# Reading a minibinder interface on the lipoprotein Blc

The surface this binder covers on Blc, a bacterial outer membrane lipoprotein, spans the N-terminal stretch, several loops bearing aromatic residues and an acidic patch.

Target sequence: MKLIRQFMLFSLSLMLLGCTGMPDTVKPVTGFDLDRYLGKWYEVARLDHSFERGLDNVSATYSMNDDGSVKVLNRGWDTEDKEWSEAIGKAKFVEAQDIAHLKVSFFGPFYGSYVVYYLEEDYSVALVSGYNSDYFWILSRTPTIESQKLEQYVEVAKNAGFDTASLIYLTMTKRKPINV

Starting minibinder, 93 residues: EKTYEIYSFKEDDDEYKVAIVIIKDGEIEEIIFIRLKKRKDGTWKVRVFYEKVKPGGKEKKYKVKILYDNDDYFYLELYDDNDNYVVSFIVDK

Predicted structure:
Amino acid sequence: MKLIRQFMLFSLSLMLLGCTGMPDTVKPVTGFDLDRYLGKWYEVARLDHSFERGLDNVSATYSMNDDGSVKVLNRGWDTEDKEWSEAIGKAKFVEAQDIAHLKVSFFGPFYGSYVVYYLEEDYSVALVSGYNSDYFWILSRTPTIESQKLEQYVEVAKNAGFDTASLIYLTMTKRKPINV
Amino acid sequence: EKTYEIYSFKEDDDEYKVAIVIIKDGEIEEIIFIRLKKRKDGTWKVRVFYEKVKPGGKEKKYKVKILYDNDDYFYLELYDDNDNYVVSFIVDK
């Protein structure tokens, strides 16, 4: 017999709504300046997961909501449906605002961890972890990263314990622009 | 042996979101997210997402059927990788 319960009850699942952990091998960047992190980031590489499966030309744009939280606008080209996919989420700091440990939600009270554990001094490239080692992204201000630098970032991720052999690398070309 | 907690969220008249938390032995086993988004032609697009609760876990490709869609609610069914019925639920509009 299957129990069906459609309700906002306090339950074990609500205790996990703030899953804000990270792999033991990463630490969030300190001295983090959110204002410098805002704006558009291109996804250069990811570990595959259902939320982004089959997407290319992926980007994330961060801006401030009126309530002080961070608006997250994710866009990607859905290669199966041949159309742009868009998702809007909300991010908040887990710790102090100068520690790059955030939580992001796209589904009501369900939050996932967002940890910047490597950030270039000029905020040009960021390596981001989710709450475990299955979730990892390389983000860049530019659509591509020079291959020697990219190899160095991949080595950083490998040393942090991510399965870099499984990385999906993205190219940002040859797609119909959104709403054009 | 499994229990299901189902949470639904109305974003607007053209978008509904669902979270299905699958619990076994008092622990969260799996979390499935569903987005229902109305197309321009009035049909509904369904997307199903799988949260890997434990690192290295195998993703399962669940499917959702809209069995009934009226002004008041959706009647939905969840199916597993092998097209076996899992659970039915209602999403109020």
């Amino acid at each position: 017999m299957k129990l069906i319960r459609q309700f906002m009850l306090f339950s074990l699942s609500l205790m996990l709504l703030g899953c804000t952990g990270m792999p033991d091998t990463v630490k969030p960047v300190t001295g983090f300046d959110l204002d410098r992190y805002l704006g558009k980031w291109y996804e250069v590489a990811r570990l595959d997961h259902s939320f982004e499966r089959g997407l290319d030309n992926v980007s994330a744009t961060y801006s401030m909501n009126d309530d002080g939280s961070v608006k997250v606008l994710n866009r990607g080209w859905d290669t199966e449906d041949k159309e742009w996919s868009e998702a809007i989420g909300k991010a908040k700091f887990v710790e102090a605002q100068d520690i790059a440990h955030l939580k992001v939600s796209f589904f009501g009270p369900f939050y996932g961890s967002y940890v910047v554990y490597y950030l270039e001094e000029d905020y040009s490239v960021a390596l981001v972890s989710g709450y475990n080692s299955d979730y990892f992204w390389i983000l860049s201000r530019t659509p591509t990263i020079e291959s020697q630098k990219l190899e160095q970032y991949v080595e950083v991720a490998k040393n942090a314990g991510f399965d870099t052999a499984s990385l999906i690398y993205l190219t940002m070309t040859k797609r119909k622009p959104i709403n054009v | 042996e499994k229990t299901y907690e189902i949470y639904s969220f109305k974003e607007d008249d053209d978008e509904y979101k669902v979270a299905i938390v699958i619990i076994k032995d008092g622990e969260i086993e799996e979390i499935i997210f569903i987005r229902l988004k109305k197309r321009k032609d009035g049909t509904w697009k369904v997307r199903v997402f799988y949260e890997k609760v434990k690192p290295g876990g195998k993703e399962k490709k669940y499917k959702v059927k809209i069995l009934y869609d009226n002004d008041d609610y959706f009647y939905l069914e969840l199916y597993d990788d092998n097209d076996n019925y899992v659970v039915s639920f209602i999403v109020d509009k």

All structures and binding effects here are computed, and however believable, none has been measured. Substitutions are always in the binder, and each mutant is compared with the baseline, the best design so far.

## Mutant 1

Problem: Phe33 lies against target Phe51, Phe107 and Phe110, while Glu5 grazes target Arg5 and Val53 grazes target Tyr131 and Asn132. What does p.Glu5Lys/p.Phe33Leu/p.Val53Pro do?

Solution: Predicted binding is reduced. Leu33 misses Phe110, Lys5 finds no lasting partner and Pro53 only brushes Tyr131. Thinner coverage of the aromatic cluster may contribute.

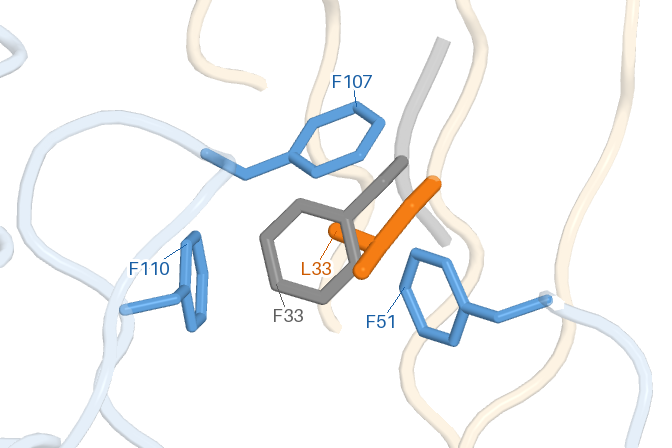
p.Phe33Leu beside target Phe51, Phe107 and Phe110, with the old side chain gray, the new one orange and target residues blue. In every panel, a dashed line is a polar contact in that particular model; the discussion ignores those that don't recur across predictions.

## Mutant 2

Problem: Phe9 rests on target Gly108, Pro109 and Phe110, and Glu51 skims target Phe51, Tyr131 and Tyr135. How does p.Phe9Trp/p.Glu51Met fare?

Solution: It is predicted to bind better and becomes the baseline. Trp9 trades Pro109 for Phe107, and Met51 settles against target Cys19 and Tyr131. A broader ring and an uncharged chain both plausibly suit these nonpolar surroundings.

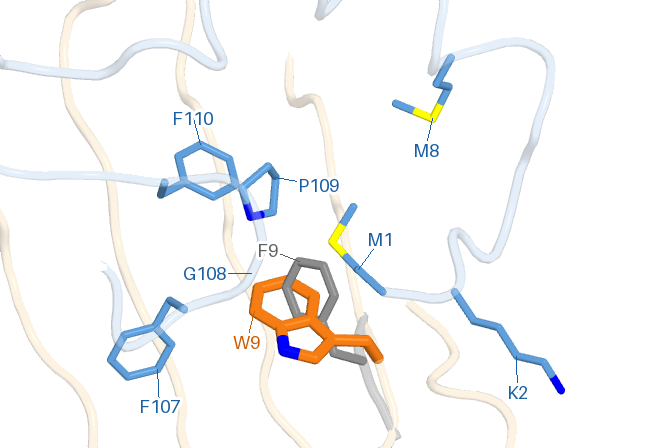
p.Phe9Trp with target Phe107, Gly108, Pro109 and Phe110.

## Mutant 3

Problem: Phe33 meets the target's phenylalanine cluster, Met51 touches target Cys19 and Tyr131, and Glu59 forms a salt bridge with target Arg53. What follows from p.Phe33Gln/p.Met51Val/p.Glu59Leu?

Solution: Predicted binding is sharply reduced. Gln33 retains only Phe107, and Val51 shifts to target Phe51. Leu59 touches target Asp48, His49 and Arg53 but cannot pair charges. Any of these changes could be costly.

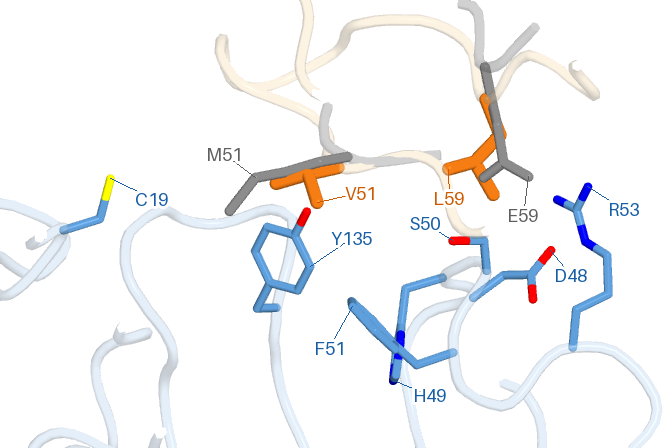
p.Glu59Leu and p.Met51Val near target His49, Phe51 and Arg53.

## Mutant 4

Problem: Lys2, Thr3 and Val87 have no lasting hold on the baseline's target. What is the effect of p.Lys2Ile/p.Thr3Ile/p.Val87Leu?

Solution: Predicted binding is improved, and all three are kept. Ile2 makes backbone hydrogen bonds with target Met1 and Leu3, Ile3 leans on Leu3, and Leu87 meets target Ile4. Isoleucine favors strands, so it may help extend the pairing with the target's N-terminus.

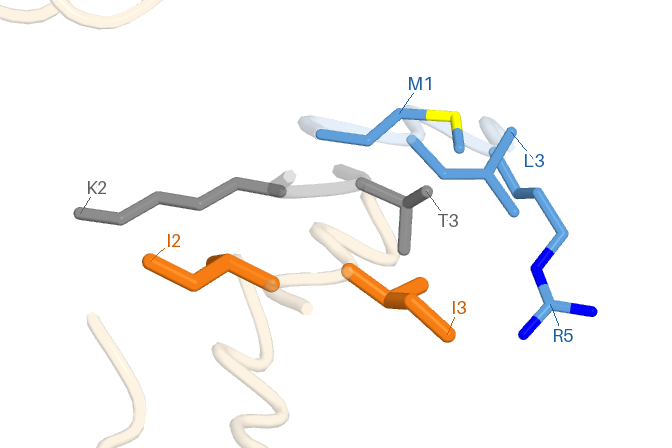
p.Lys2Ile and p.Thr3Ile alongside target Met1, Leu3 and Arg5.

## Mutant 5

Problem: Ser8, in the first strand, shares backbone hydrogen bonds with target Phe7 and Leu9. How does p.Ser8Ile compare?

Solution: This is a poorer predicted binder. Ile8 contacts target Gln6, and those backbone bonds disappear. A bulky side chain may fit awkwardly where the strands meet.

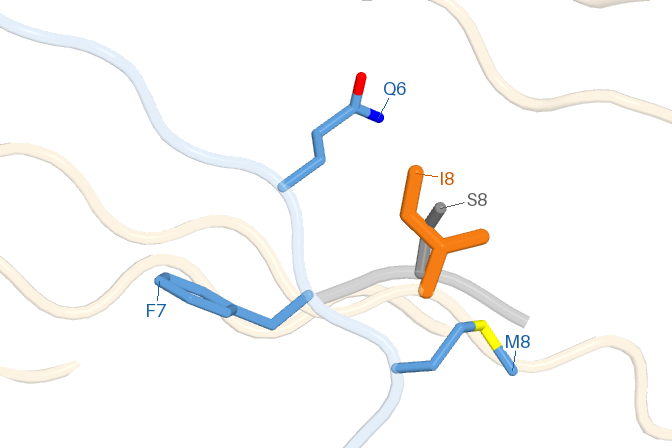
p.Ser8Ile beside target Gln6, Phe7 and Met8.

## Mutant 6

Problem: Ser8 pairs with the target strand, Tyr50 touches and hydrogen-bonds to target Ser50, and Lys52 bonds through its backbone to target Tyr131. What about p.Ser8Phe/p.Tyr50Leu/p.Lys52Tyr?

Solution: It is predicted to bind worse. Phe8 keeps the pairing and touches target Gln6, Phe7 and Met8, while Leu50 retains only the backbone bond. Tyr52 lies against target Cys19 and Tyr131, but binder Met51, Pro55 and Gly56 lose their contacts with that loop. The disturbed loop may outweigh the added packing.

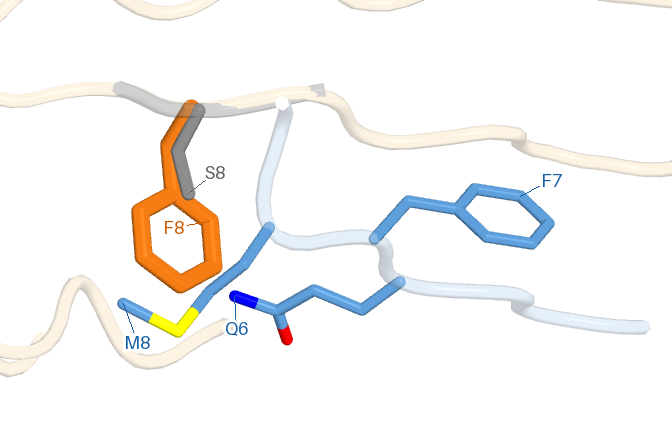
p.Ser8Phe beside target Gln6, Phe7 and Met8.

## Mutant 7

Problem: Met51 sits against target Phe51 and Tyr131, and Pro55 against target Asn132. What does p.Met51Ile/p.Pro55Tyr bring?

Solution: Predicted binding is reduced. Both new residues keep the same partners, but binder Gly56 loses its backbone bond to target Asp134. Removing proline may loosen the binder's loop, or branched isoleucine may fit less well.

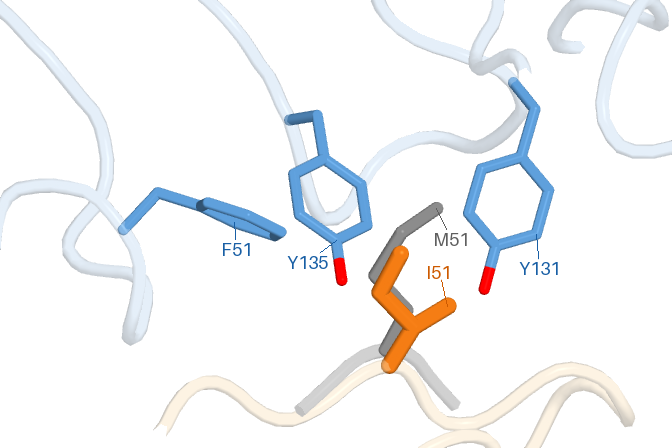
p.Met51Ile among target Phe51, Tyr131 and Tyr135.

## Mutant 8

Problem: Ile31 brushes target Phe110, Phe49 lies on target Phe51 and Phe107, and Leu87 meets target Ile4. How does p.Ile31Val/p.Phe49Ile/p.Leu87Tyr perform?

Solution: It is a much poorer predicted binder. Val31 falls out of contact, while Ile49 and Tyr87 keep their partners, Ile49 adding target Ser50. Binder residues 2, 4 and 6 lose contacts with the target's N-terminus. Weaker strand pairing and a missing ring at 49 are both possible causes.

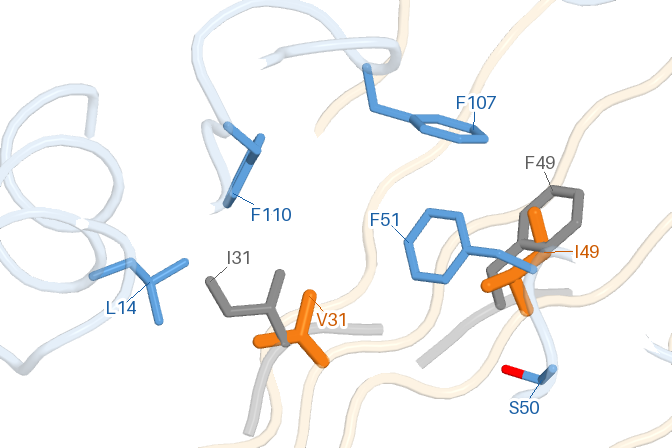
p.Phe49Ile and p.Ile31Val with target Phe51, Phe107 and Phe110.

## Mutant 9

Problem: Trp9 touches target Leu9, Phe107, Gly108 and Phe110. Tyr50 and Val53 make backbone bonds to target Ser50 and Asn132, respectively. What happens with p.Trp9Thr/p.Tyr50Asn/p.Val53Leu?

Solution: Predicted binding is greatly reduced. Thr9 merely grazes Leu9. Asn50 adds hydrogen bonding to Ser50, and Leu53 swaps its bond for contact with target Cys19 and Tyr131. Neither seems to make up for the missing tryptophan.

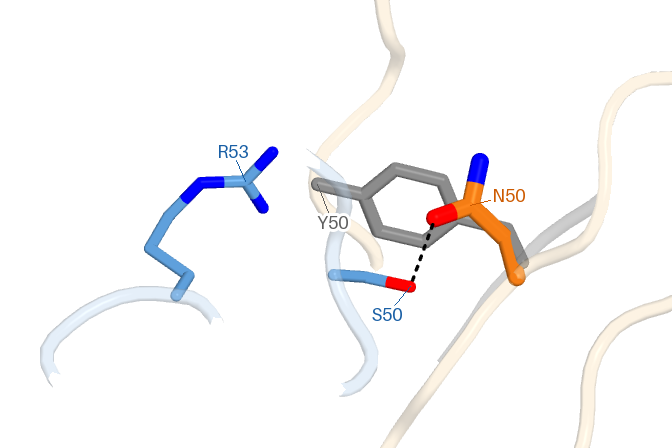
p.Tyr50Asn near target Ser50 and Arg53.

## Mutant 10

Problem: Ile31, in the third strand, only skims target Phe110. What does p.Ile31Tyr do?

Solution: The mutant is a better predicted binder and is carried forward. Tyr31 rests against Phe110. Its longer, flat side chain probably closes a gap at the edge of the aromatic cluster.

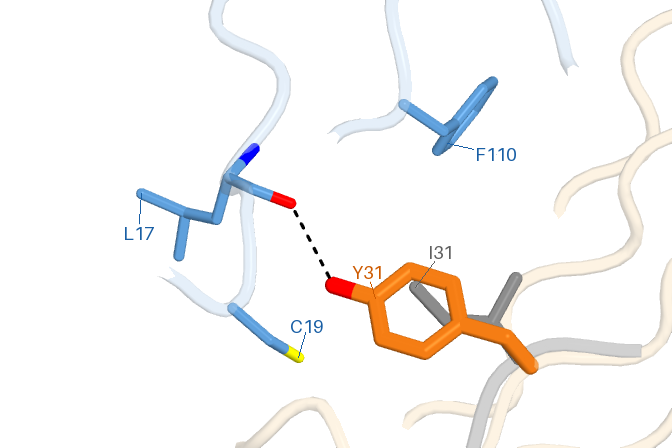
p.Ile31Tyr with target Leu17, Cys19 and Phe110.

## Mutant 11

Problem: Phe33 contacts target Phe51, Phe107 and Phe110, and Met51 contacts target Cys19, Phe51 and Tyr131. How does p.Phe33Tyr/p.Met51His compare?

Solution: It is predicted to bind far worse. Tyr33 keeps its partners. His51 hydrogen-bonds to Tyr131 and touches target Tyr135, but leaves Cys19 and Phe51. Burying polar groups at either nonpolar site could carry a penalty.

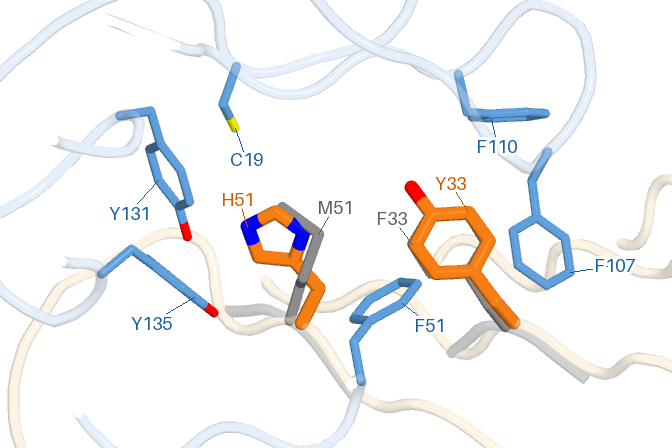
p.Phe33Tyr and p.Met51His among target Phe51, Phe107, Phe110 and Tyr131.

## Mutant 12

Problem: Ile6 pairs its backbone with target Arg5 and Phe7 and touches Gln6. Ile34 grazes target Phe107, and Arg47 forms salt bridges with target Asp78 and Asp81. What results from p.Ile6Glu/p.Ile34Phe/p.Arg47Lys?

Solution: Predicted binding is strongly reduced. Glu6 loses its hold, and binder residues 2 to 4 shed contacts too. Phe34 still only grazes Phe107, and Lys47 keeps just Asp78. Glutamate, a weaker strand former, may be unzipping the pairing.

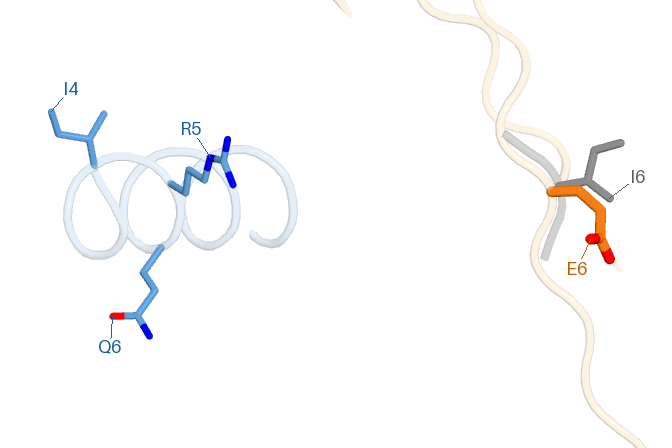
p.Ile6Glu alongside target Ile4, Arg5 and Gln6.

## Mutant 13

Problem: Lys17 hydrogen-bonds to the backbone of target Phe106 and lies along Phe107. What is the effect of p.Lys17Arg?

Solution: The mutant is predicted to bind worse. Arg17 keeps both the charge and the interactions, so the contacts leave the drop unexplained.

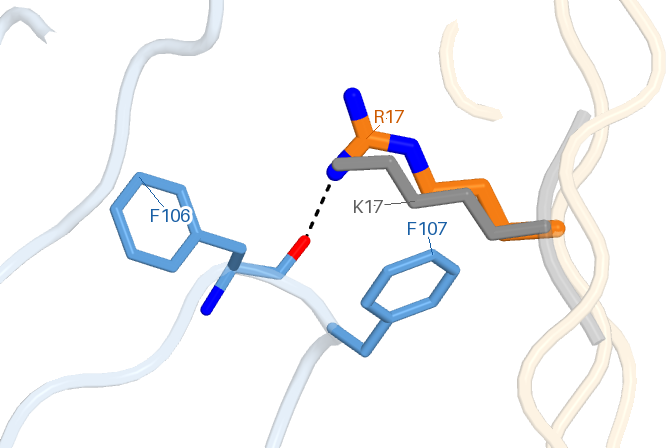
p.Lys17Arg beside target Phe106 and Phe107.

## Mutant 14

Problem: Lys17 reaches target Phe106 with its amine and rests against Phe107. How does p.Lys17Met fare?

Solution: Predicted binding is reduced. Met17 keeps Phe107 but lacks the hydrogen bond. Binder Arg35 also loses Phe107, and binder Arg47 loses target Asp78. Since arginine falls short too, the site seems to prefer lysine's slim shape and amine together.

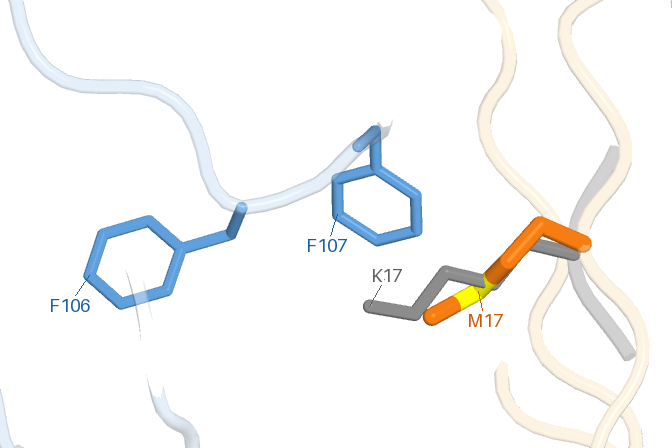
p.Lys17Met beside target Phe106 and Phe107.

## Mutant 15

Problem: Trp9 and Phe33 both touch target Phe107 and Phe110, among other residues. What does p.Trp9Phe/p.Phe33Leu do?

Solution: This is a far poorer predicted binder. Phe9 trades Phe110 for target Pro109, and Leu33 keeps only target Phe51 and Phe107. Losing Phe110 from both positions is a likely cause, though their shares cannot be separated.

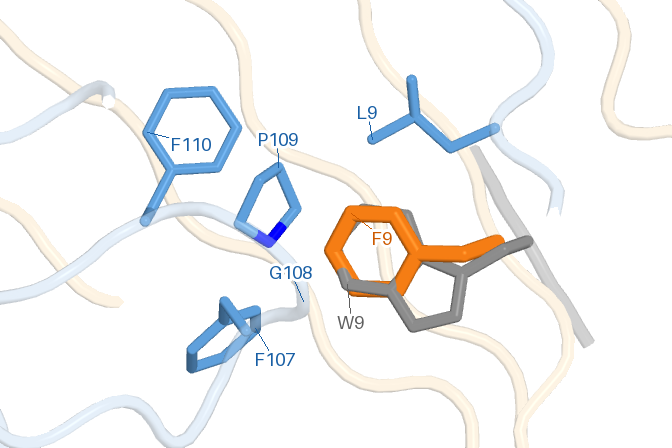
p.Trp9Phe with target Leu9, Phe107, Gly108, Pro109 and Phe110.

## The best design

Mutant 10 is best overall, carrying p.Lys2Ile/p.Thr3Ile/p.Phe9Trp/p.Ile31Tyr/p.Glu51Met/p.Val87Leu. It is predicted to bind far better than the start, and its interface is modelled with confidence.

Final sequence: EIIYEIYSWKEDDDEYKVAIVIIKDGEIEEYIFIRLKKRKDGTWKVRVFYMKVKPGGKEKKYKVKILYDNDDYFYLELYDDNDNYVLSFIVDK

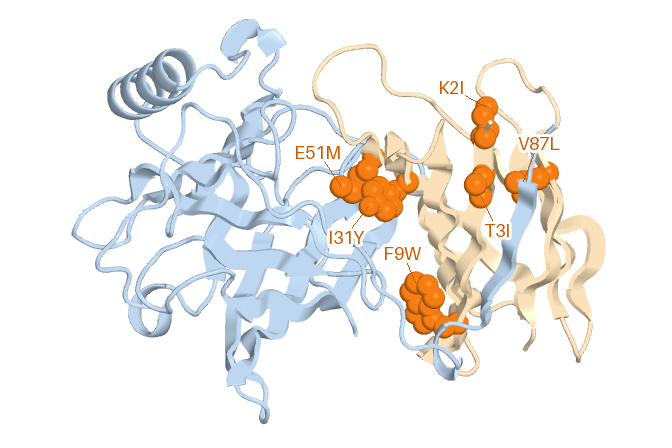
The final complex, with the target pale blue, the binder pale orange and side chains that differ from the start as orange spheres.

## What the target wants

The predictions favor broad aromatic coverage of target Phe51, Phe107 and Phe110, supplied by binder Trp9, Tyr31, Phe33 and Phe49. Flexible, nonpolar Met51 continues this surface toward target Cys19 and Tyr131. Of these positions, only 31 is tested alone.

Along the target's N-terminus, they favor unbroken strand pairing, with isoleucine at binder positions 2, 3 and 6, a small serine at 8 and Leu87 against target Ile4. Around the rim, binder Lys17 suits the backbone of target Phe106, binder Lys45 and Arg47 face target Asp78, Asp81 and Glu83, and binder Glu59 pairs with target Arg53.

The predictions disfavor mutants that shrink the aromatic side chains, add polarity at 33 or 51, put charge at 6 or bulk at 8, or replace Lys17 with arginine or methionine.